# Mutating a nanobody against an Hpt domain-containing protein

The target is an Hpt domain-containing protein from Hyphomicrobiales, possibly a single domain of it: MSALRKRIDWMPSPPLAPHNPAYPDGPLDGEHLSRMTLGQRDLEHEVLGLFLNQMDRVMDLLSGLGADSAVLAHTLKGAALSIGAFGVAEAARGFEAAVRQGGATVKASALTALRESVGAARAAIEARLRQP

The starting nanobody, numbered sequentially along its chain: EVQLVESGGGLVQPGGSLRLSCAASGFFFEFYAMSWVRQAPGKGLEWIGTITQSGRTNYNPSLKSLVTISRDNSKNTLYLQMNSLRAEDTATYYCAAGNGFALGAGFGGMEYWGQGTTVTVSS

Predicted starting complex, target first:
């Protein structure tokens, strides 16, 4: 019975890490990313490319602050957690909450914070992708 | 409301082929990795394969020659093509969605699951 679980090609999902002040400062936790990608450079580059594209698409769709804003924030939060972009994940969580509360000022402030975190993550990811 | 609805199951003769569909709604399908999983009567879950957001596939090695997974993001639909079916392929087939970048996620990494469609392979 337990041998079947060992033989499945599934890898455990990266844990949904709570916000933890002890994890490395910065927009991308490289150790988390390395664990998730099994230390494989080509897999890391593929995953980072997919995440950059998702960030761009989500932020473009959020510009209208439409009915899908909470779903988009939820989606970005999960993706960010999976790769170790914990600043983005926290900002996405905050924006999702602001959208559900309905306050216009709180939503605008949370969207600004999200944009800032996405920008920082993008810069860190692009720098990492340039490394030999 | 998130929904994953499998269809295309039924009775099929040994040696036959079948295409299952999974219609998704209530989330942004294009941002999710999608998987097919099956459960034969009285057995545990068996992973069939996963297709990433960009269309890269990874299959259970024991099933790789028999199955093809594809997706159509414009239709929010996941597909499973199965060929050369045998009695041991009798199972309930589930689609599942995870929004991580799904290379080797366990079943706990799937956020959404369908209710399944049953395939019976019998003479």
């Amino acid at each position: 019975m337990s041998a079947l679980r060992k033989r499945i090609d599934w890898m455990p999902s990266p844990p949904l890490a709570p916000h933890n002040p002890a994890y490395p400062d910065g927009p991308l936790d490289g150790e988390h990313l390395s664990r998730m990608t099994l230390g494989q450079r080509d897999l890391e580059h593929e995953v980072l490319g997919l995440f950059l594209n998702q960030m761009d698409r989500v932020m473009d769709l959020l510009s209208g602050l439409g009915a899908d804003s909470a779903v988009l924030a939820h989606t970005l939060k999960g993706a960010a957690l999976s790769i170790g972009a914990f600043g983005v994940a926290e900002a996405a969580r905050g924006f999702e909450a602001a959208v559900r509360q309905g306050g216009a000022t709180v939503k605008a402030s949370a969207l600004t914070a999200l944009r800032e975190s996405v920008g920082a993550a993008r810069a860190a990811i692009e720098a990492r992708l340039r490394q030999p | 409301e998130v929904q994953l609805v499998e269809s295309g199951g039924g009775l099929v003769q040994p040696g036959g082929s079948l295409r299952l569909s999974c219609a998704a709604s209530g989330f942004f399908f294009e941002f999710y990795a999608m998987s097919w999983v099956r459960q034969a009567p009285g057995k545990g879950l068996e992973w069939i394969g996963t297709i990433t957001q960009s269309g890269r596939t990874n299959y259970n090695p024991s099933l790789k020659s028999l199955v093809t997974i594809s997706r159509d993001n414009s239709k929010n639909t996941l597909y499973l093509q199965m060929n050369s079916l045998r009695a041991e392929d009798t199972a309930t087939y589930y689609c599942a969605a995870g929004n991580g970048f799904a290379l080797g996620a366990g079943f706990g990494g799937m956020e959404y699951w369908g209710q399944g469609t049953t395939v019976t392979v019998s003479s």

All structures and binding outcomes here are computed predictions, not measurements.

## Step 1: Y32T

Y32T, in CDR1, underperforms the starting design in silico. Binder Tyr32 only grazes target His74 and Thr75, and the shorter threonine makes no lasting contact. The pose moves, and binder Asn99 loses its hydrogen bond to the target's Thr75 backbone, so the ring may help position its neighbors.

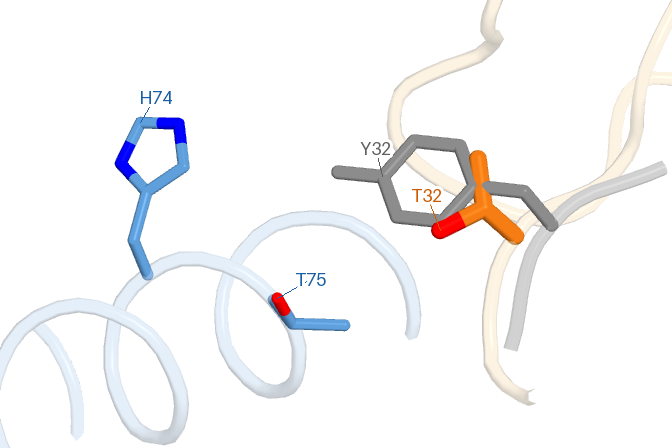
Y32T beside target His74 and Thr75, with the old side chain gray, the new one orange and target residues blue. In every panel, a dashed line is a polar contact in that particular model; a bond that most other predictions lack is treated as absent in the text.

## Step 2: N99S, G104H and G106P

Together, the CDR3 mutations N99S, G104H and G106P outperform the start in silico and give a new running best. Binder Ser99 rests against target Thr75, giving up asparagine's hydrogen bond. Binder His104, replacing a barely engaged glycine, lies against target Met36 and Leu38 and hydrogen-bonds to the Met36 backbone. Binder Pro106 has no stable contact but may stiffen the loop. The credit cannot be divided among them.

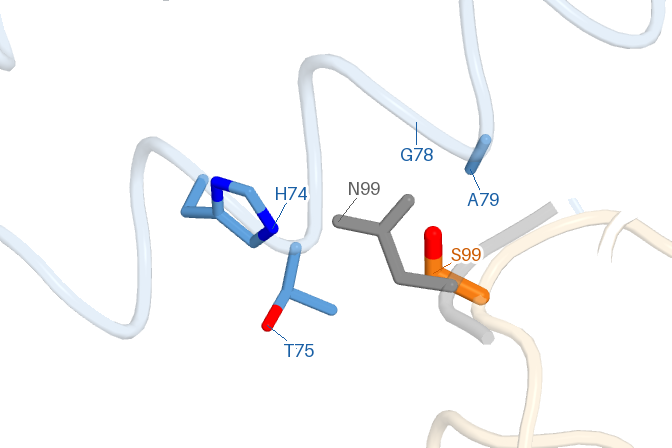
N99S with target His74, Thr75, Gly78 and Ala79.

## Step 3: E111W

With E111W in CDR3, the design underperforms the running best in silico. Binder Glu111 only brushes target His74, and tryptophan finds no steady partner. The pose shifts and binder Phe31 leaves target Leu61, suggesting that the bulky ring disturbs the fit.

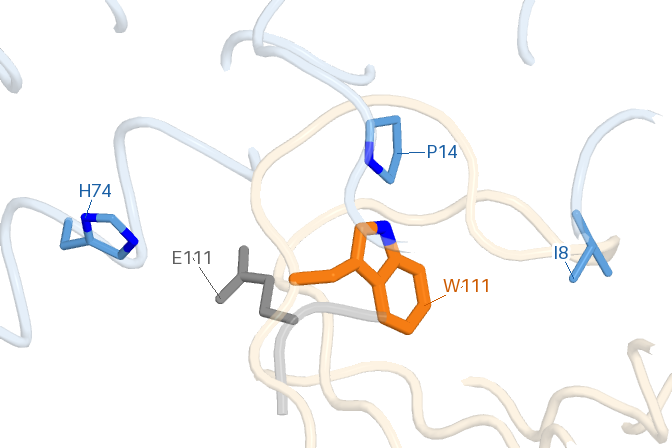
E111W near target Ile8, Pro14 and His74.

## Step 4: E111I and Y112I

The pair E111I and Y112I underperforms by a wide margin in silico. Both original binder residues skim target His74. Ile111 stays loosely near it and target Arg7, while Ile112 disengages. Such faint contacts do not explain so large a drop.

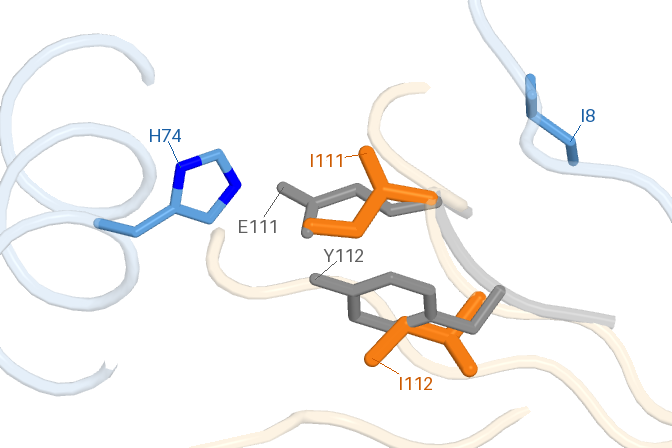
E111I and Y112I with target Ile8 and His74.

## Step 5: F31N

F31N, in CDR1, heavily underperforms in silico. Binder Phe31 nestles among target Gln54, Arg57, Val58, Leu61 and Thr75, whereas the asparagine variant yields no reliable model of the complex. A small amide probably cannot replace a ring that covers both aliphatic residues and the carbon portions of polar ones.

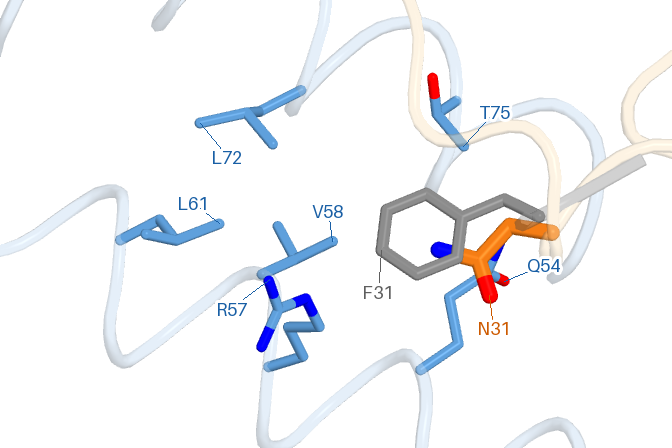
F31N among target Gln54, Arg57, Val58, Leu61 and Thr75.

## Step 6: F28Y, E30D and F101T

Combining F28Y, E30D and F101T gives a design that underperforms in silico. In CDR1, Tyr28 adds a hydrogen bond to target Asp68, and Asp30 preserves the salt bridge to target Arg57. In CDR3, Phe101 fills a hydrophobic patch formed by target Val47, Leu50, Phe51, Ala79 and Ile83. Threonine reaches only Val47 there, though it hydrogen-bonds to target Ser82. Uncovering this patch is a plausible cost, but the step does not isolate it.

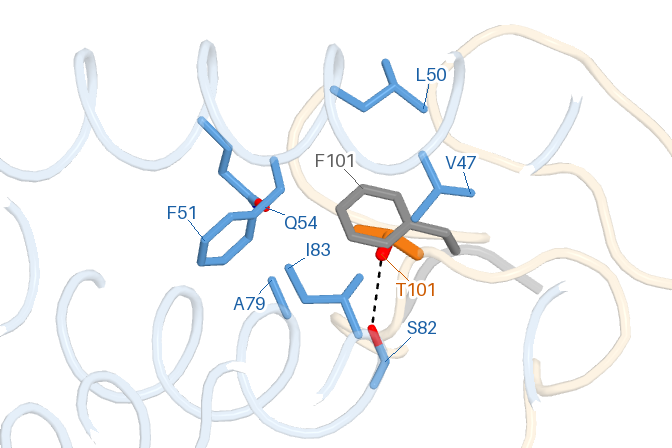
F101T facing target Val47, Leu50, Phe51, Ala79, Ser82 and Ile83.

## Step 7: F28Y and A102L

F28Y with A102L outperforms the running best in silico, and both are kept. Binder Phe28 lies against target Asp68, Val71 and Leu72. Tyrosine sits on target Leu61 and Leu72 and hydrogen-bonds to Asp68, a reasonable match for a greasy surface with an acidic edge. In CDR3, Leu102 just reaches target Met36, where alanine has no steady contact. Either mutation could account for the gain.

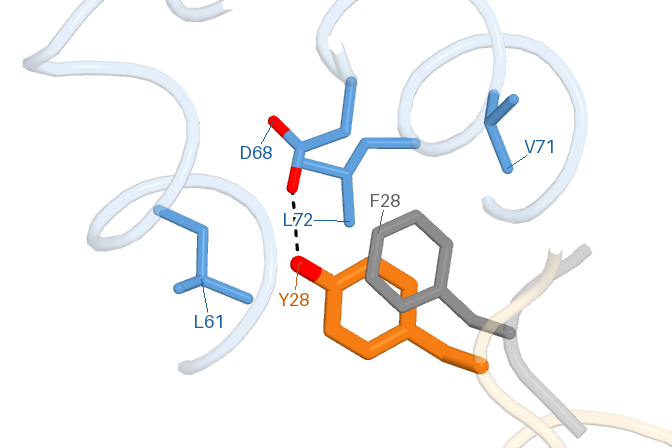
F28Y with target Leu61, Asp68, Val71 and Leu72.

## Step 8: F101P, L102F and F107I

The CDR3 set F101P, L102F and F107I underperforms severely in silico. Binder Pro101 retains only target Leu50 from the hydrophobic patch and loses the backbone hydrogen bond to target Ser82. Binder Phe102 meets target Val47, and position 107 trades target Ile8 for Pro14 and Met36. Proline, compact and lacking an amide hydrogen, is a likely but unproven culprit.

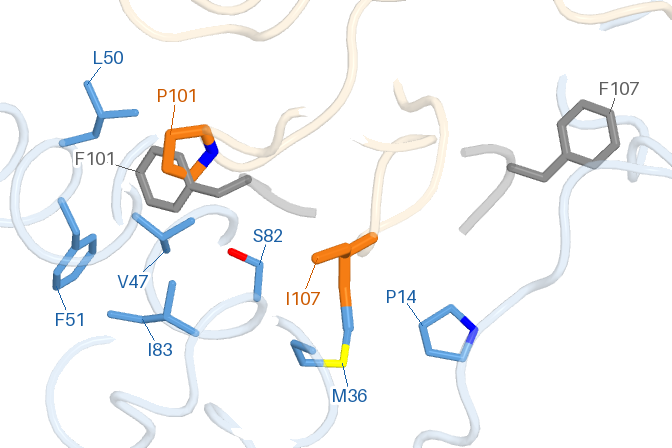
F101P and F107I with target Pro14, Met36, Val47, Leu50 and Ser82.

## Step 9: S99N and H104G

The reversions S99N and H104G underperform the running best in silico. Binder Ser99 by now forms a main-chain hydrogen bond with target Ala79, while asparagine bonds to the target's Thr75 backbone instead. Binder Gly104 gives up histidine's contact with target Met36, and binder Tyr32 lets go of Thr75. Since Pro106 is unchanged in the binder, Ser99, His104 or both appear to contribute.

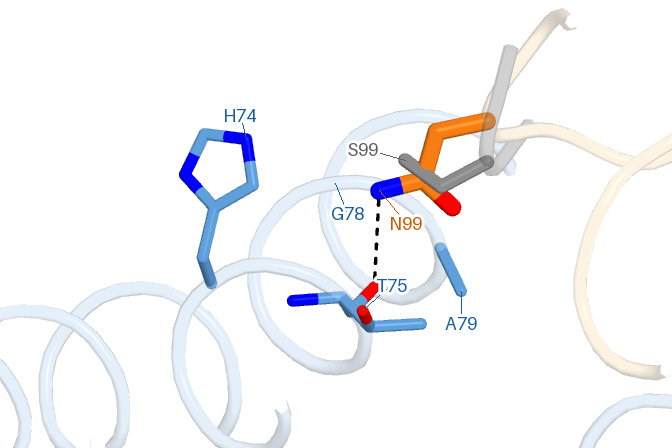
S99N beside target His74, Thr75, Gly78 and Ala79.

## Step 10: G26S, G100Q and L102Y

A design carrying G26S, G100Q and L102Y underperforms in silico. In CDR1, Ser26 loses glycine's faint touch on target Val71. In CDR3, Gly100 skims target Gly78, Ala79 and Ser82, but glutamine lies toward Leu50 and Gln54, and binder Tyr102 settles on target Pro15. Binder Tyr32 and Ser99 both leave target Thr75, hinting that the larger side chains displace the loop.

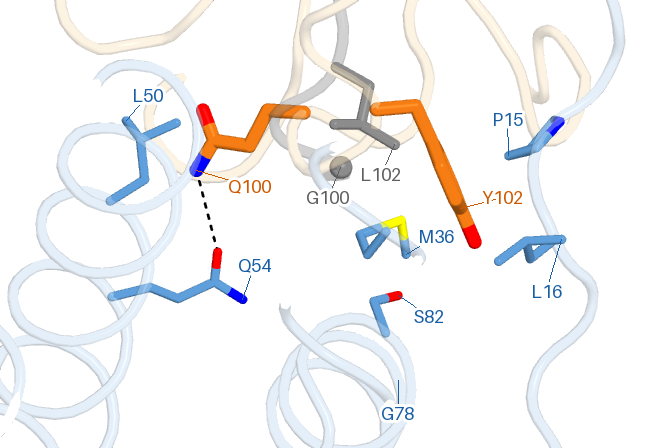
L102Y and G100Q with target Pro15, Met36, Leu50, Gln54 and Ser82.

## Step 11: F31S and F107Q

F31S plus F107Q greatly underperforms in silico. Binder Ser31 barely reaches target Gln54, Arg57 and Thr75, which phenylalanine covers, and binder Gln107 loses the contact with target Ile8. Either lost ring may matter, though the result echoes F31N alone.

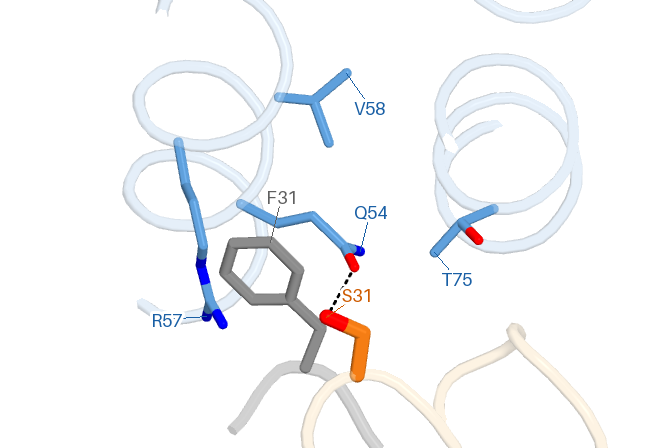
F31S against target Gln54, Arg57, Val58 and Thr75.

## Step 12: Y28L, E30D and G100D

Introduced together, Y28L, E30D and G100D underperform in silico. Binder Leu28 keeps target Leu72 but loses Leu61 and the hydrogen bond to Asp68. Binder Asp30 still pairs with target Arg57, while binder Asp100 brings a charge near target Ser82 with no salt bridge to offset it. The tyrosine may be missed, but the effects are not separable.

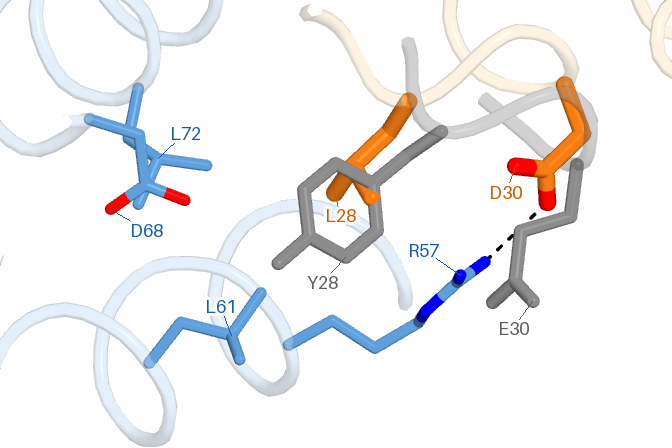
Y28L and E30D with target Arg57, Leu61, Asp68 and Leu72.

## Step 13: S54R and F107V

The S54R and F107V variant underperforms in silico. In CDR2, Ser54 hydrogen-bonds to target Glu46. Arginine, despite its complementary charge, leans on target Leu50 instead. Binder Val107 loses phenylalanine's hold on target Ile8 and only grazes Met11. Either loss could contribute.

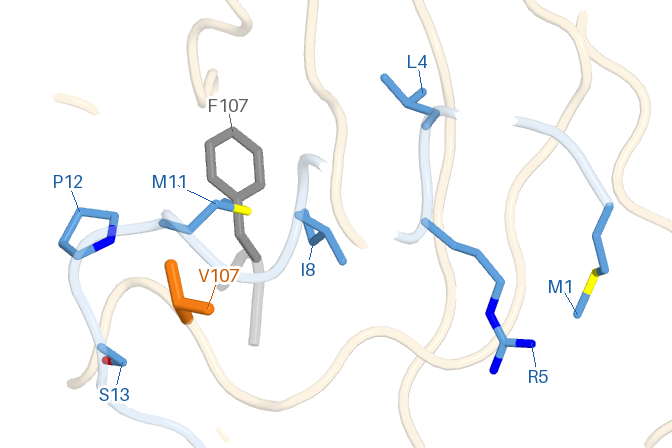
F107V near target Arg5, Ile8, Met11 and Pro12.

## Step 14: G100S

G100S roughly matches the running best in silico and is not carried forward. Like glycine, binder Ser100 lightly touches target Gly78 and Ser82. A small side chain seems to be tolerated here without adding anything.

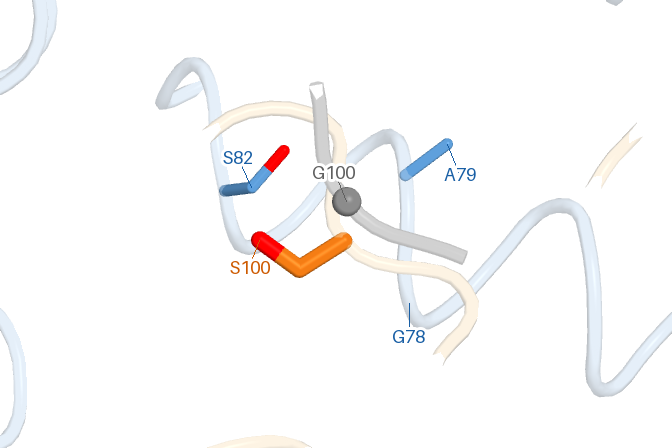
G100S over target Gly78, Ala79 and Ser82.

## Step 15: F101L

On its own, F101L outperforms in silico and becomes the running best. Binder Leu101 releases target Val47 and Leu50 but keeps Phe51, Ala79, Ile83 and the backbone hydrogen bond to Ser82. As the pose adjusts, binder Phe31 regains target Val58. In the nanobody framework, Leu45 forms a main-chain hydrogen bond with target Asp9, and Trp47 meets target Trp10. A smaller, still hydrophobic side chain may let the whole binder seat better.

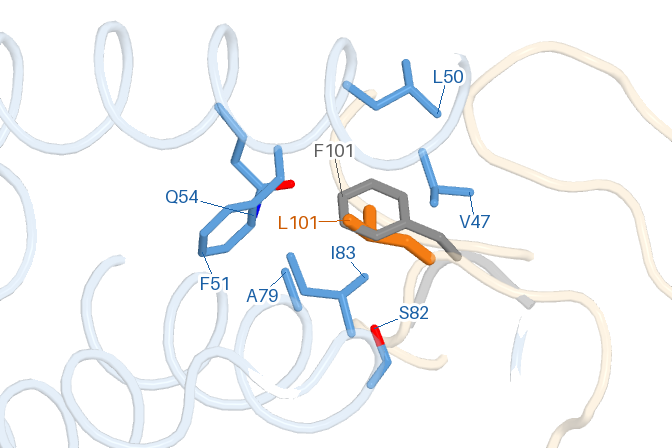
F101L among target Val47, Leu50, Phe51, Ala79, Ser82 and Ile83.

## Step 16: R56K and G100Q

R56K paired with G100Q underperforms sharply in silico. In CDR2, Lys56 keeps the salt bridge to target Glu46 but lacks arginine's contact with Leu43. Binder Gln100 only skims target Gly78 and Ser82. Framework contacts with target Asp9, Trp10 and Pro12 are lost, so the cost may lie in the altered pose, whichever mutation causes it.

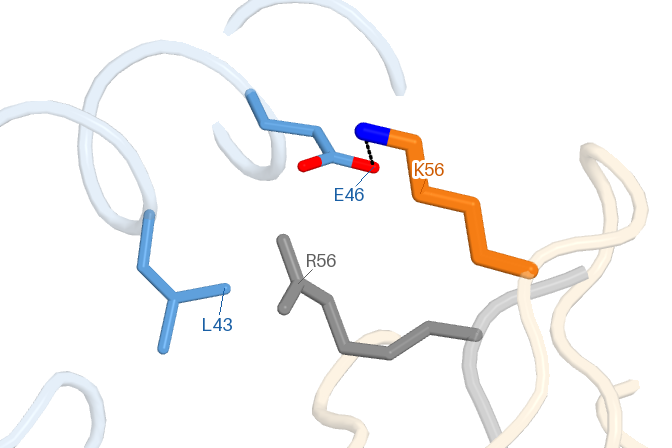
R56K beside target Leu43 and Glu46.

## Step 17: G100N and L102F

With G100N and L102F, the design underperforms by a large margin in silico. Binder Leu102 now lies against target Met36, Leu43 and Val47. Phenylalanine leaves Leu43 and spreads onto target Thr37, Ser82 and Ile83, while binder Asn100 hardly engages. Framework Leu45 loses its bond to target Asp9, and Trp47 parts from target Met11 and Pro12. Extra bulk in CDR3 may lever the framework away.

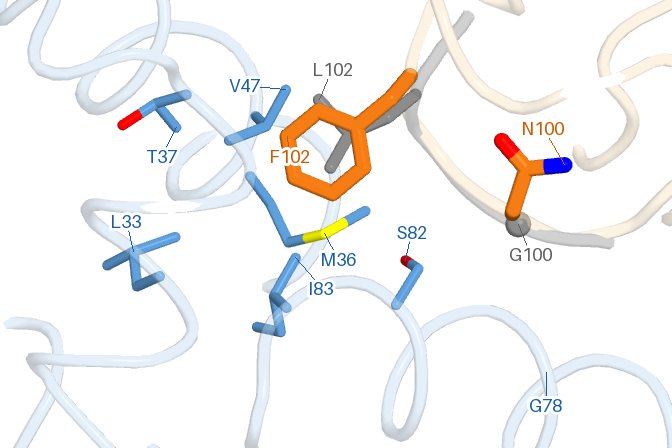
L102F and G100N with target Met36, Thr37, Val47, Ser82 and Ile83.

## Step 18: F31H

F31H strongly underperforms the running best in silico. Binder His31 holds target Gln54 and Thr75 but loses Arg57 and Val58, and binder Tyr32 no longer hydrogen-bonds to Thr75. A ring alone appears insufficient, and phenylalanine's size and hydrophobicity probably matter.

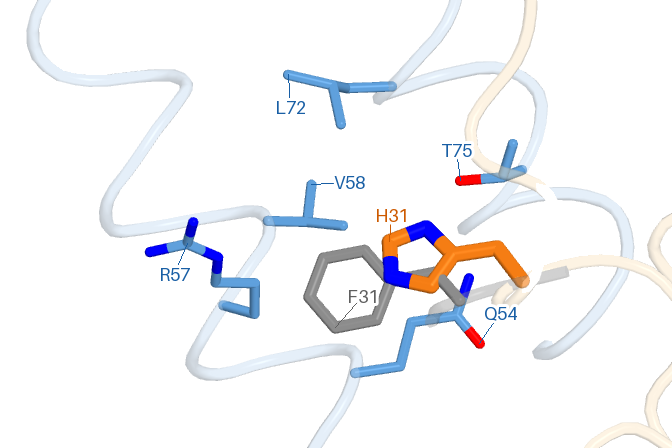
F31H among target Gln54, Arg57, Val58, Leu72 and Thr75.

## The design with F28Y, N99S, F101L, A102L, G104H and G106P

The overall best, from step 15, far outperforms the start in silico and has a confidently predicted interface: EVQLVESGGGLVQPGGSLRLSCAASGFYFEFYAMSWVRQAPGKGLEWIGTITQSGRTNYNPSLKSLVTISRDNSKNTLYLQMNSLRAEDTATYYCAAGSGLLLHAPFGGMEYWGQGTTVTVSS

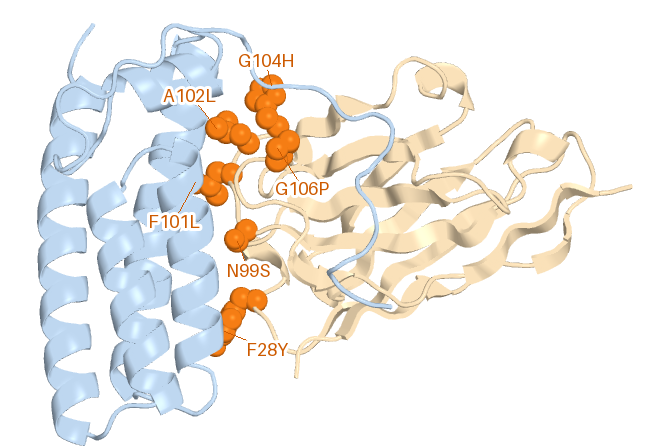
The final complex, with the target pale blue, the binder pale orange and side chains that differ from the start as orange spheres.

## What this target wants from a binder

The predictions favor hydrophobic anchors at binder positions 31 and 101, both tested by single mutations. Position 31 does best with phenylalanine, which covers target Gln54, Arg57, Val58 and Thr75. Position 101 prefers leucine to phenylalanine against target Phe51, Ala79 and Ile83.

Around these anchors, the models favor keeping binder Tyr32 at target Thr75 and binder Glu111 at target His74. Support is less direct, coming from combined mutations, for binder Tyr28 bonding to target Asp68, binder Ser54 and Arg56 engaging target Glu46, and a CDR3 with small Ser99, aliphatic Leu102 and the rings of His104 and Phe107. Either acidic residue at binder position 30 pairs with target Arg57, though aspartate appears only in designs that underperform.

The predictions disfavor polar replacements at binder position 31 and, in the combinations tried, threonine or proline at 101, aromatic rings at 102 and anything larger than serine at 100. Overall, they favor a compact CDR3 that covers the hydrophobic patch while letting the nanobody framework rest against the target's N-terminal loop.